How does a nanobody hold a surface where greasy side chains, charged groups and exposed backbone lie side by side? That is the problem posed by this target, a YD repeat-containing protein from Pseudomonadota, whose binding site spans both strands and loops. All structures and outcomes here are computed predictions, and no experiment backs them.

Target sequence: MSPRFFLSYTGVRLPLQLVEELPEATLRNRNTWFRAEYDAQGALIRVEKIVYGEVEMTHRYTYDSELRLQEAIVTFADEEPQIMRFSEASA

Starting nanobody: QVQLVESGGGSVQAGGSLRLSCAASGNISSLDVMGWFRQGPGKEREGVASIYRDDGSAYYTDSVKGRFTISQDNAKNTIYLQMNSLKPEDTAMYFCAGSTDDILAFIRRGSSAYWGRGTQVTVSS

In silico complex, binder last:
Amino acid sequence: MSPRFFLSYTGVRLPLQLVEELPEATLRNRNTWFRAEYDAQGALIRVEKIVYGEVEMTHRYTYDSELRLQEAIVTFADEEPQIMRFSEASA
Amino acid sequence: QVQLVESGGGSVQAGGSLRLSCAASGNISSLDVMGWFRQGPGKEREGVASIYRDDGSAYYTDSVKGRFTISQDNAKNTIYLQMNSLKPEDTAMYFCAGSTDDILAFIRRGSSAYWGRGTQVTVSS
């Protein structure tokens, strides 16, 4: 799938809720944007936050066989990756 | 405007269990995610477990998955951390935290809008 680009995100949930899609040609005029990659089923599998041309943060998402978020690996620049394991809602 | 008060810390031998509680009060209606962070001796603060208050779904750091369970009682505005099979490396100050609107600030090394004072957990070998 081709990457998509976004201005920002909203909310407290993962996968990151990206908002305000940008045409690739307009990115050269901006200091900050998000690059998003999707799998063949349309699920978000990777996000990069770009600040002044550098990757400030990366998210990688893995889904289970029922397409629920199973794992997020979040890496901020100069920090160790955080591995988050997701579970279903508790009863 | 939001207050978080932890309780339930203490000392326990390896293999034991503890249950932490965090009661939220104040203007909590927009508090969308809550969780537990910990800071061990000489270490940076790290996320442990978090829960989305609307549906109770949760996520855990890899080292505690399967041993710790986060849960909530929204009628009491309280979250819990059941910690089983405790190990000496779980020794840390445990903090309750919550956020209203910014997941990246919340997950980045415990950055968040609201924090409790912490409760100590000590696991002896």
């Amino acid at each position: 799938m081709s990457p998509r680009f976004f201005l920002s995100y909203t909310g407290v949930r993962l996968p990151l809720q990206l908002v305000e899609e940008l045409p690739e040609a307009t990115l050269r005029n901006r200091n900050t944007w998000f690059r998003a990659e999707y799998d063949a089923q349309g699920a978000l599998i990777r996000v990069e936050k770009i600040v002044y041309g550098e990757v400030e943060m990366t998210h990688r998402y893995t889904y289970d066989s029922e397409l629920r978020l199973q794992e997020a690996i979040v890496t901020f620049a100069d920090e160790e990756p955080q591995i988050m394991r997701f579970s279903e809602a508790s009863a | 405007q939001v207050q978080l008060v932890e309780s339930g810390g203490g000392s326990v031998q390896a293999g034991g269990s503890l249950r932490l509680s965090c009661a939220a009060s104040g203007n909590i209606s927009s508090l969308d995610v809550m969780g537990w962070f910990r800071q061990g001796p000489g270490k940076e603060r790290e996320g442990v477990a978090s829960i989305y208050r609307d549906d109770g779904s949760a996520y855990y750091t890899d080292s505690v998955k399967g041993r710790f369970t986060i849960s909530q009682d929204n009628a009491k505005n309280t979250i819990y951390l059941q910690m089983n099979s405790l190990k000496p490396e779980d020794t840390a100050m445990y903090f309750c935290a919550g956020s209203t609107d910014d997941i990246l600030a919340f997950i980045r090394r415990g950055s968040s809008a609201y924090w409790g004072r912490g409760t100590q957990v000590t696991v002896s070998s």

Residues are numbered sequentially along each chain, not by an antibody scheme. Each step makes one mutation in the best design so far and is compared with that design. Only improvements are carried forward.

The binder's Y59, in CDR2, rests against the target's M84 and F86. What follows from Y to I at position 59?

Prediction: The mutation is computed to be unfavorable. Isoleucine reaches the same two residues, and the binder's Y52 gains a hydrogen bond to the backbone of target V12. A branched side chain probably covers this patch less well than a flat ring.

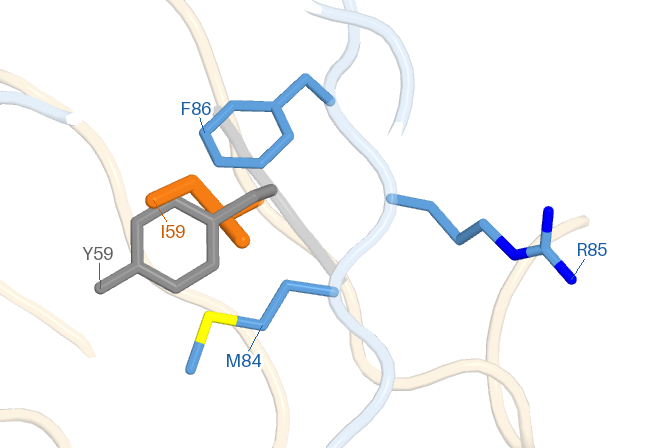
Y to I at position 59 beside target M84, R85 and F86, with the old side chain gray, the new one orange and target residues blue. Only one of the repeated predictions is pictured each time, with dashes for its possible hydrogen bonds; the text counts only contacts that most of the models share.

Also in CDR2, Y52 lies against the target's V12 and R13 and hydrogen bonds to the backbone of L14. How does Y to G at position 52 fare?

Prediction: The effect is strongly negative, and no reliable binding pose emerges. Glycine offers neither ring nor hydroxyl, so this target loop presumably loses a major support.

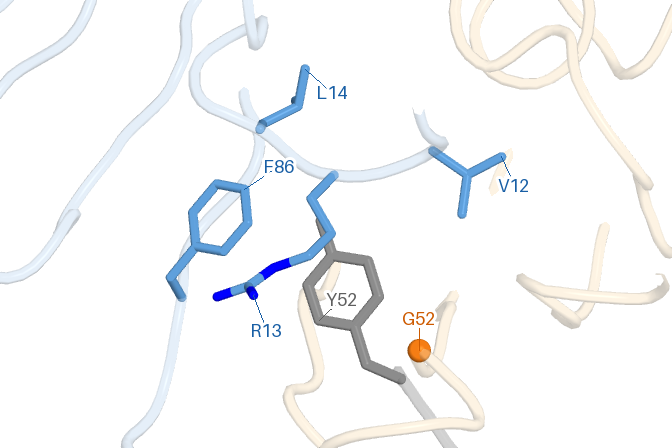
Y to G at position 52, with target V12, R13, L14 and F86.

In CDR3, I107 contacts the target's V74, F76 and M84, while its backbone hydrogen bonds to Q82. What does I to V at position 107 do?

Prediction: It underperforms in silico. Valine keeps everything except the contact with V74, suggesting that isoleucine's extra carbon helps fill this hydrophobic patch.

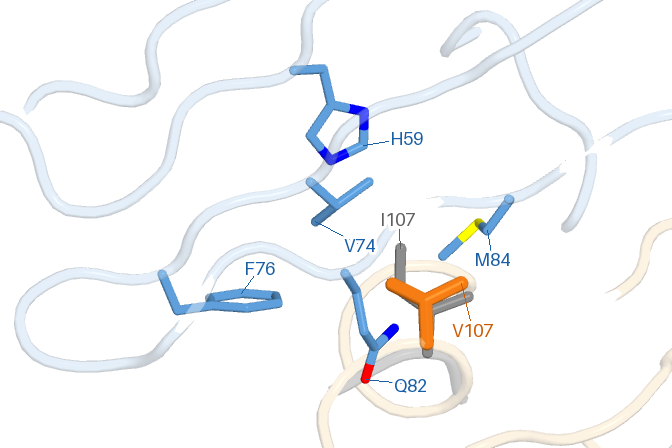
I to V at position 107, with target V74, F76, Q82 and M84.

The binder's D102, in CDR3, hydrogen bonds to the target's Y9. What comes of D to P at position 102?

Prediction: This is computed to be highly unfavorable, leaving no dependable model of the complex. Proline lacks the hydrogen-bonding side chain and restricts the backbone, and either could be responsible.

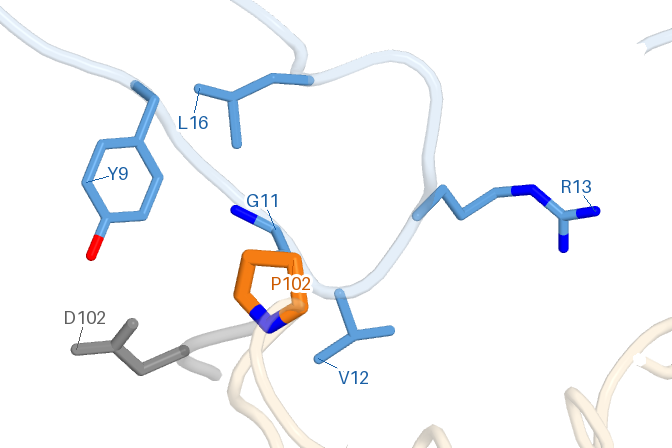
D to P at position 102, laid onto the earlier design's pose, near target Y9, G11 and V12.

L104, in CDR3, nestles among the target's Y9, L16 and M57. How does the interface respond to L to K at position 104?

Prediction: The mutation is predicted to be severely damaging, and the binder finds no convincing pose. Burying a charge among these largely nonpolar neighbors is probably too costly.

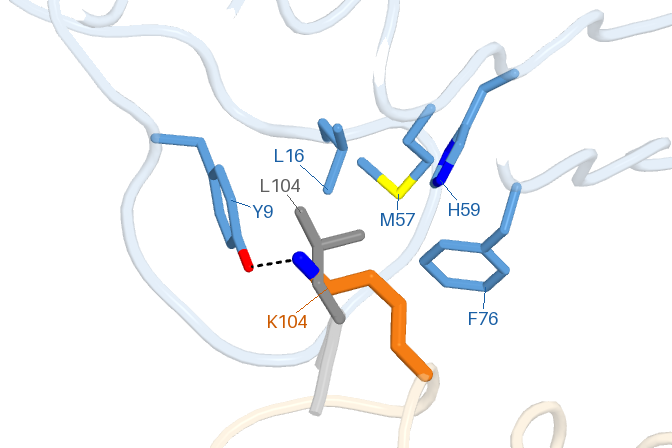
L to K at position 104, with target Y9, L16 and M57.

In CDR1, V33 touches the target's V12. What is the effect of V to L at position 33?

Prediction: Leucine outperforms valine in silico and is carried forward. It still meets V12, while the binder's D32 loses its contact there and Y52 gains a hydrogen bond to the V12 backbone. That bond also appeared in the unfavorable first step, so a snugger fit of the longer side chain may matter more.

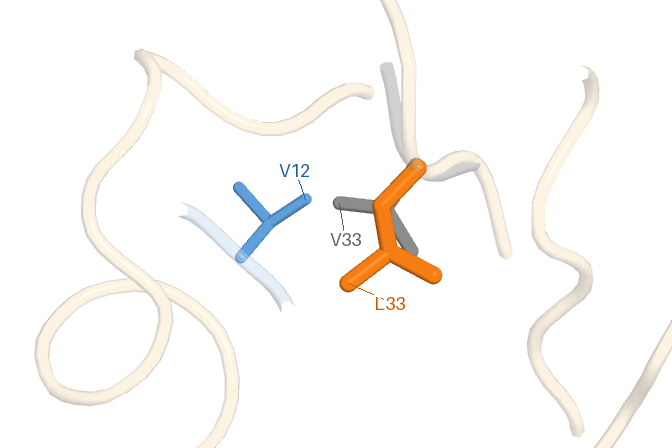
V to L at position 33, beside target V12.

Back in CDR3, L104 still sits against the target's Y9, L16 and M57. What about L to W at position 104?

Prediction: The effect is strongly negative. Tryptophan keeps Y9 and M57 and reaches the target's F34 and K49, but loses L16. The bulky ring probably cannot settle where leucine does, so touching more residues need not mean fitting better.

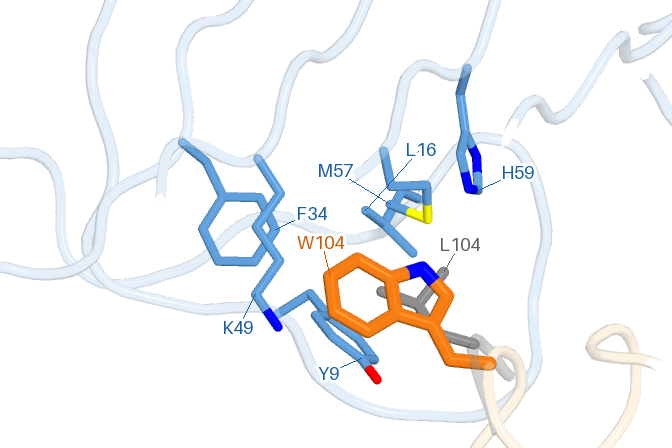
L to W at position 104, with target Y9, L16, F34, K49 and M57.

The ring of binder Y59 covers the target's M84 and F86. Where does Y to G at position 59 lead?

Prediction: The design underperforms badly in silico. Glycine only grazes target R85 and F86, and the binder's I103 loses its backbone hydrogen bond to target G11. Tyrosine, isoleucine and glycine fall in order of size, suggesting that this patch needs broad cover.

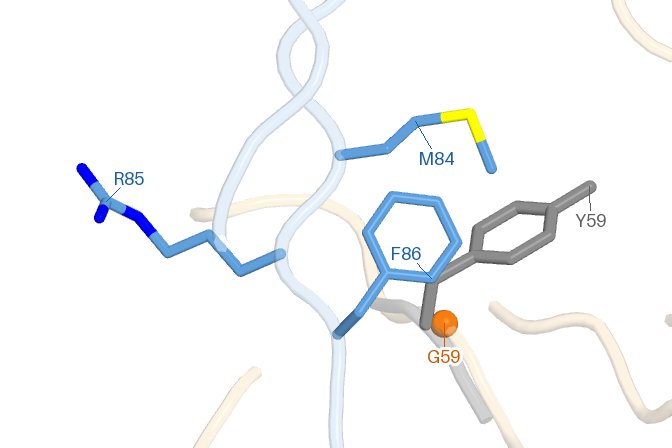
Y to G at position 59, with target M84, R85 and F86.

G56, in CDR2, now just brushes the target's A89 and S90. What happens with G to I at position 56?

Prediction: In this design it is computed to be highly unfavorable. Isoleucine contacts target E88 and forms a backbone hydrogen bond with A89, gains that do not explain the result.

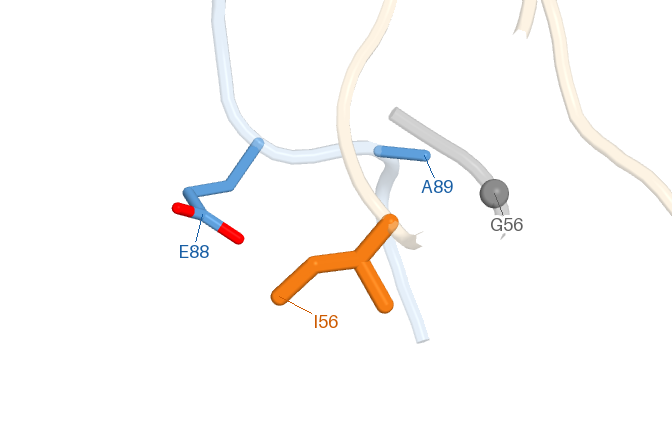
G to I at position 56, with target E88 and A89.

D101, in CDR3, makes only glancing contact with the target's G11 and V12. How does D to G at position 101 turn out?

Prediction: The mutation is predicted to be advantageous and joins L33 in the best design so far. The contacts are unchanged and offer no explanation. Glycine may ease the loop's shape, or remove a charge that had no partner on the target.

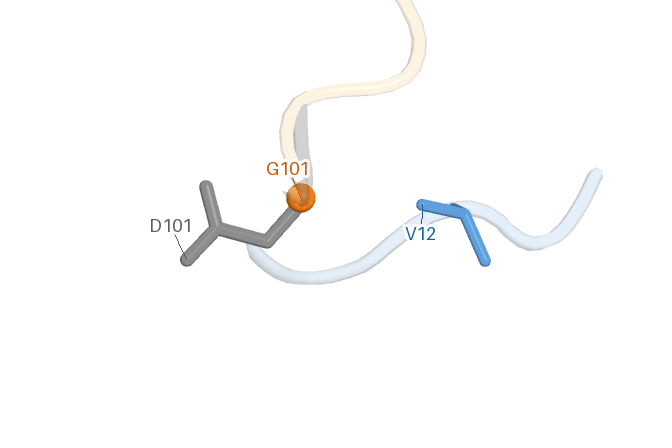
D to G at position 101, near target V12.

I103, in CDR3, presses against the target's Y9, G11, V12 and L14 and shares a backbone hydrogen bond with G11. What results from I to Q at position 103?

Prediction: A large negative effect. Glutamine hydrogen bonds to the backbone of G11 and R13 and keeps V12, but gives up Y9 and L14. The binder's D32 regains V12, while D102 and I107 no longer lean on target Y9 and F76, respectively. Polar bonds apparently cannot replace the hydrophobic fit.

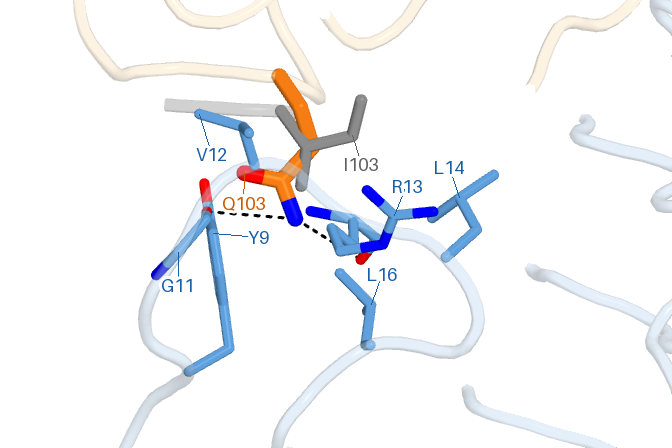
I to Q at position 103, with target Y9, G11, V12, R13 and L14.

Binder Y52 now hydrogen bonds to the backbone of target V12 and L14 while lying against V12 and R13. What does Y to F at position 52 bring?

Prediction: It is predicted to be very damaging. The ring keeps its contacts and the binder's D32 regains V12, but both hydrogen bonds vanish. Since only the hydroxyl is removed, that group appears central to holding the target's loop.

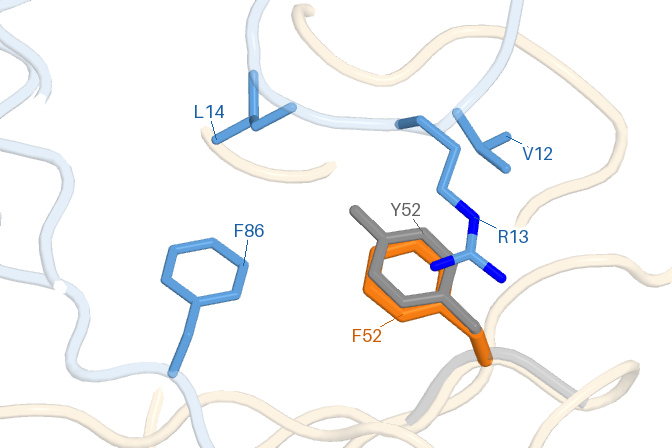
Y to F at position 52, with target V12, R13 and L14.

S99, in CDR3, skims the target's V12. How does S to T at position 99 compare?

Prediction: Threonine underperforms in silico. Its contact with V12 is equally faint, so the cause is unclear, though the added methyl might crowd the binder's own loop.

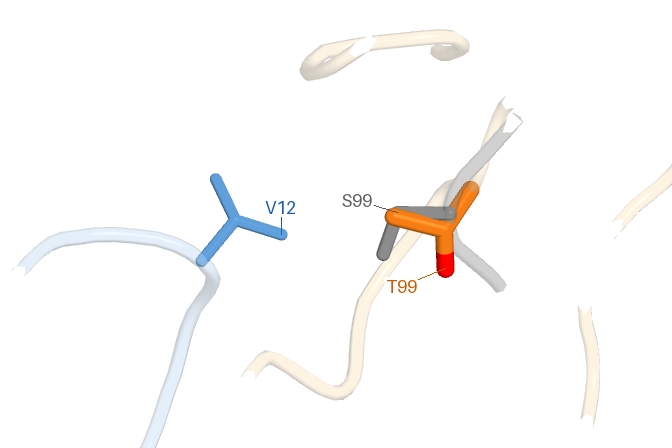
S to T at position 99, near target V12.

The binder's L33 rests on the target's V12. What follows from L to A at position 33?

Prediction: The result is computed to be strongly unfavorable. Alanine makes no lasting contact, and although the binder's D32 returns to V12, Y52 loses both its packing and its hydrogen bond there. Leucine over valine over alanine suggests that reach matters, perhaps by holding V12 against Y52.

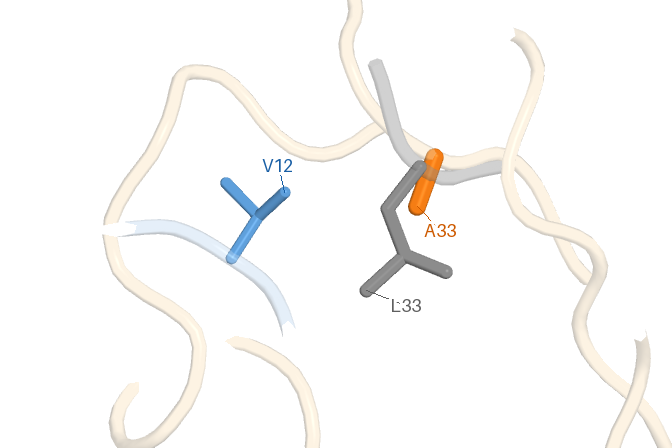
L to A at position 33, beside target V12.

S112, in CDR3, has no persistent contact with the target. What does S to P at position 112 do?

Prediction: The effect is negative. Proline also stays clear of the target, and the binder's D32 regains V12. These contacts leave the result unexplained, but proline may alter the shape of CDR3.

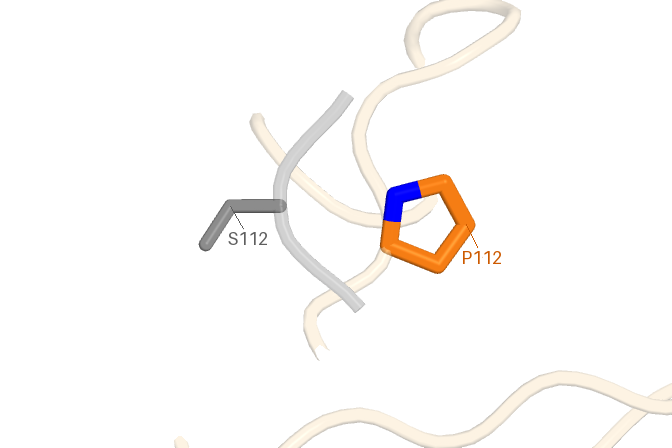
S to P at position 112, with no target residue close enough to be drawn.

Binder G56 lightly touches the target's A89 and S90. What comes of G to R at position 56?

Prediction: Arginine is predicted to be tolerated, with no real change, so glycine stays. It makes no stable target contact and probably points into solvent.

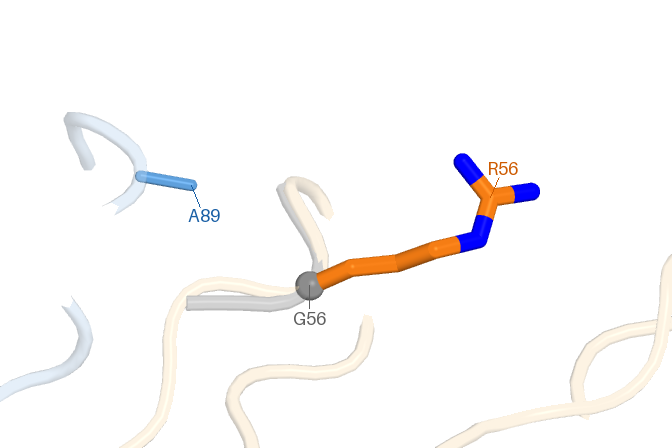
G to R at position 56, near target A89.

Binder Y52 contacts the target's V12 and R13 and bonds to the backbone of V12 and L14. How does Y to K at position 52 fare?

Prediction: It underperforms severely in silico, with no trustworthy pose. Lysine lacks the ring and hydroxyl, and would probably put a positive charge beside R13.

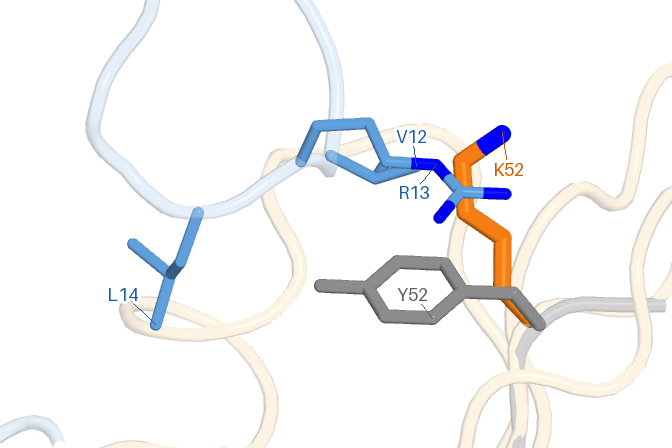
Y to K at position 52, laid onto the earlier design's pose, with target V12, R13 and L14.

Binder L104 remains among the target's Y9, L16 and M57. What is the effect of L to R at position 104?

Prediction: It is computed to be highly unfavorable. Arginine loses leucine's contacts and approaches the like charge of target K49. The binder's D102 stops leaning on Y9, and the backbone hydrogen bonds from I103 to target G11 and from I107 to target Q82 disappear. A charged misfit here seems to unseat much of CDR3.

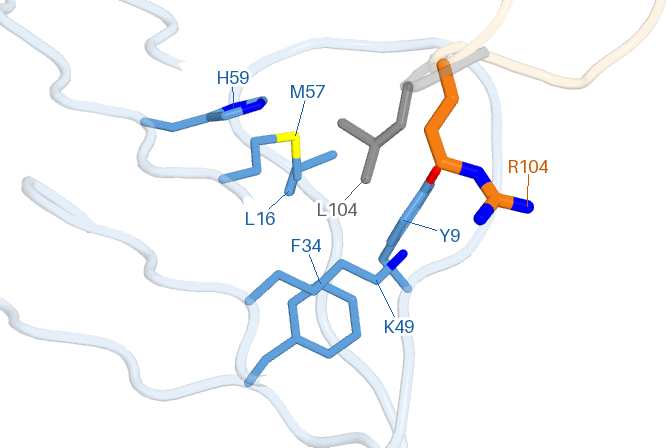
L to R at position 104, with target Y9, L16, K49 and M57.

Binder G56 still grazes the target's A89 and S90. What happens with G to I at position 56, now that position 101 is glycine?

Prediction: This time it is predicted to be tolerated, bringing no gain, and is not kept. Isoleucine contacts A89 and bonds to its backbone, while the binder's S57 loses its hydrogen bond to target R13. The contacts do not explain the contrast with the earlier attempt, so neither result should be generalized.

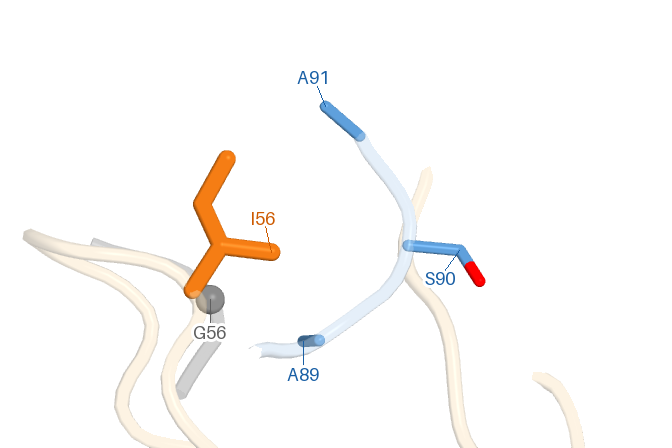
G to I at position 56, with target A89, S90 and A91.

The best design overall carries V to L at position 33 and D to G at position 101, and it outperforms the start by a wide margin in silico.

Final nanobody: QVQLVESGGGSVQAGGSLRLSCAASGNISSLDLMGWFRQGPGKEREGVASIYRDDGSAYYTDSVKGRFTISQDNAKNTIYLQMNSLKPEDTAMYFCAGSTGDILAFIRRGSSAYWGRGTQVTVSS

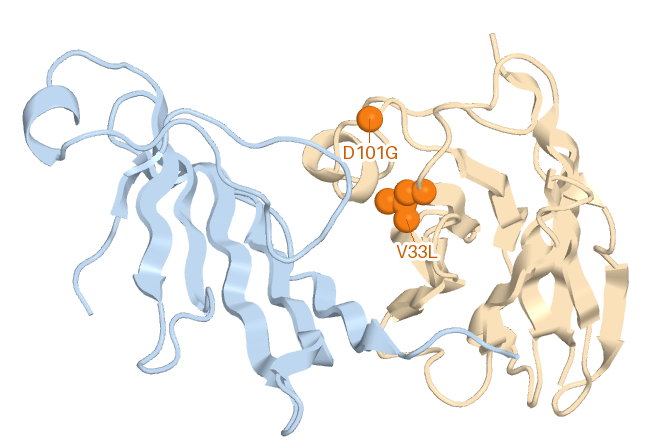
The final complex, with the target pale blue, the binder pale orange and side chains that differ from the start as orange spheres.

What, then, does this target want? Around its V12 loop, the predictions favor a binder with tyrosine at 52, supplying both ring and hydroxyl, leucine at 33 and isoleucine at 103. They favor leucine at 104 against the target's Y9, L16 and M57, and isoleucine at 107 and tyrosine at 59 over the hydrophobic strand surface around the target's M84. Within CDR3, glycine is preferred to aspartate at 101, and aspartate to proline at 102.

Polar contacts, untested by mutation, complete the modelled interface. The binder's D54 and D55 pair with target R13, its D62 with R85, and its R108 and R109 with E79, while the backbones of its A58 and Y60 bond to target S87 and R85.

The predictions argue against shrinking the side chains at 33, 52, 59 or 107, losing the hydroxyl at 52, making 103 polar, or putting positive charge or a bulky ring at 104. Threonine at 99 and proline at 112 are also disfavored, and neither side chain tried at 56 improves on glycine.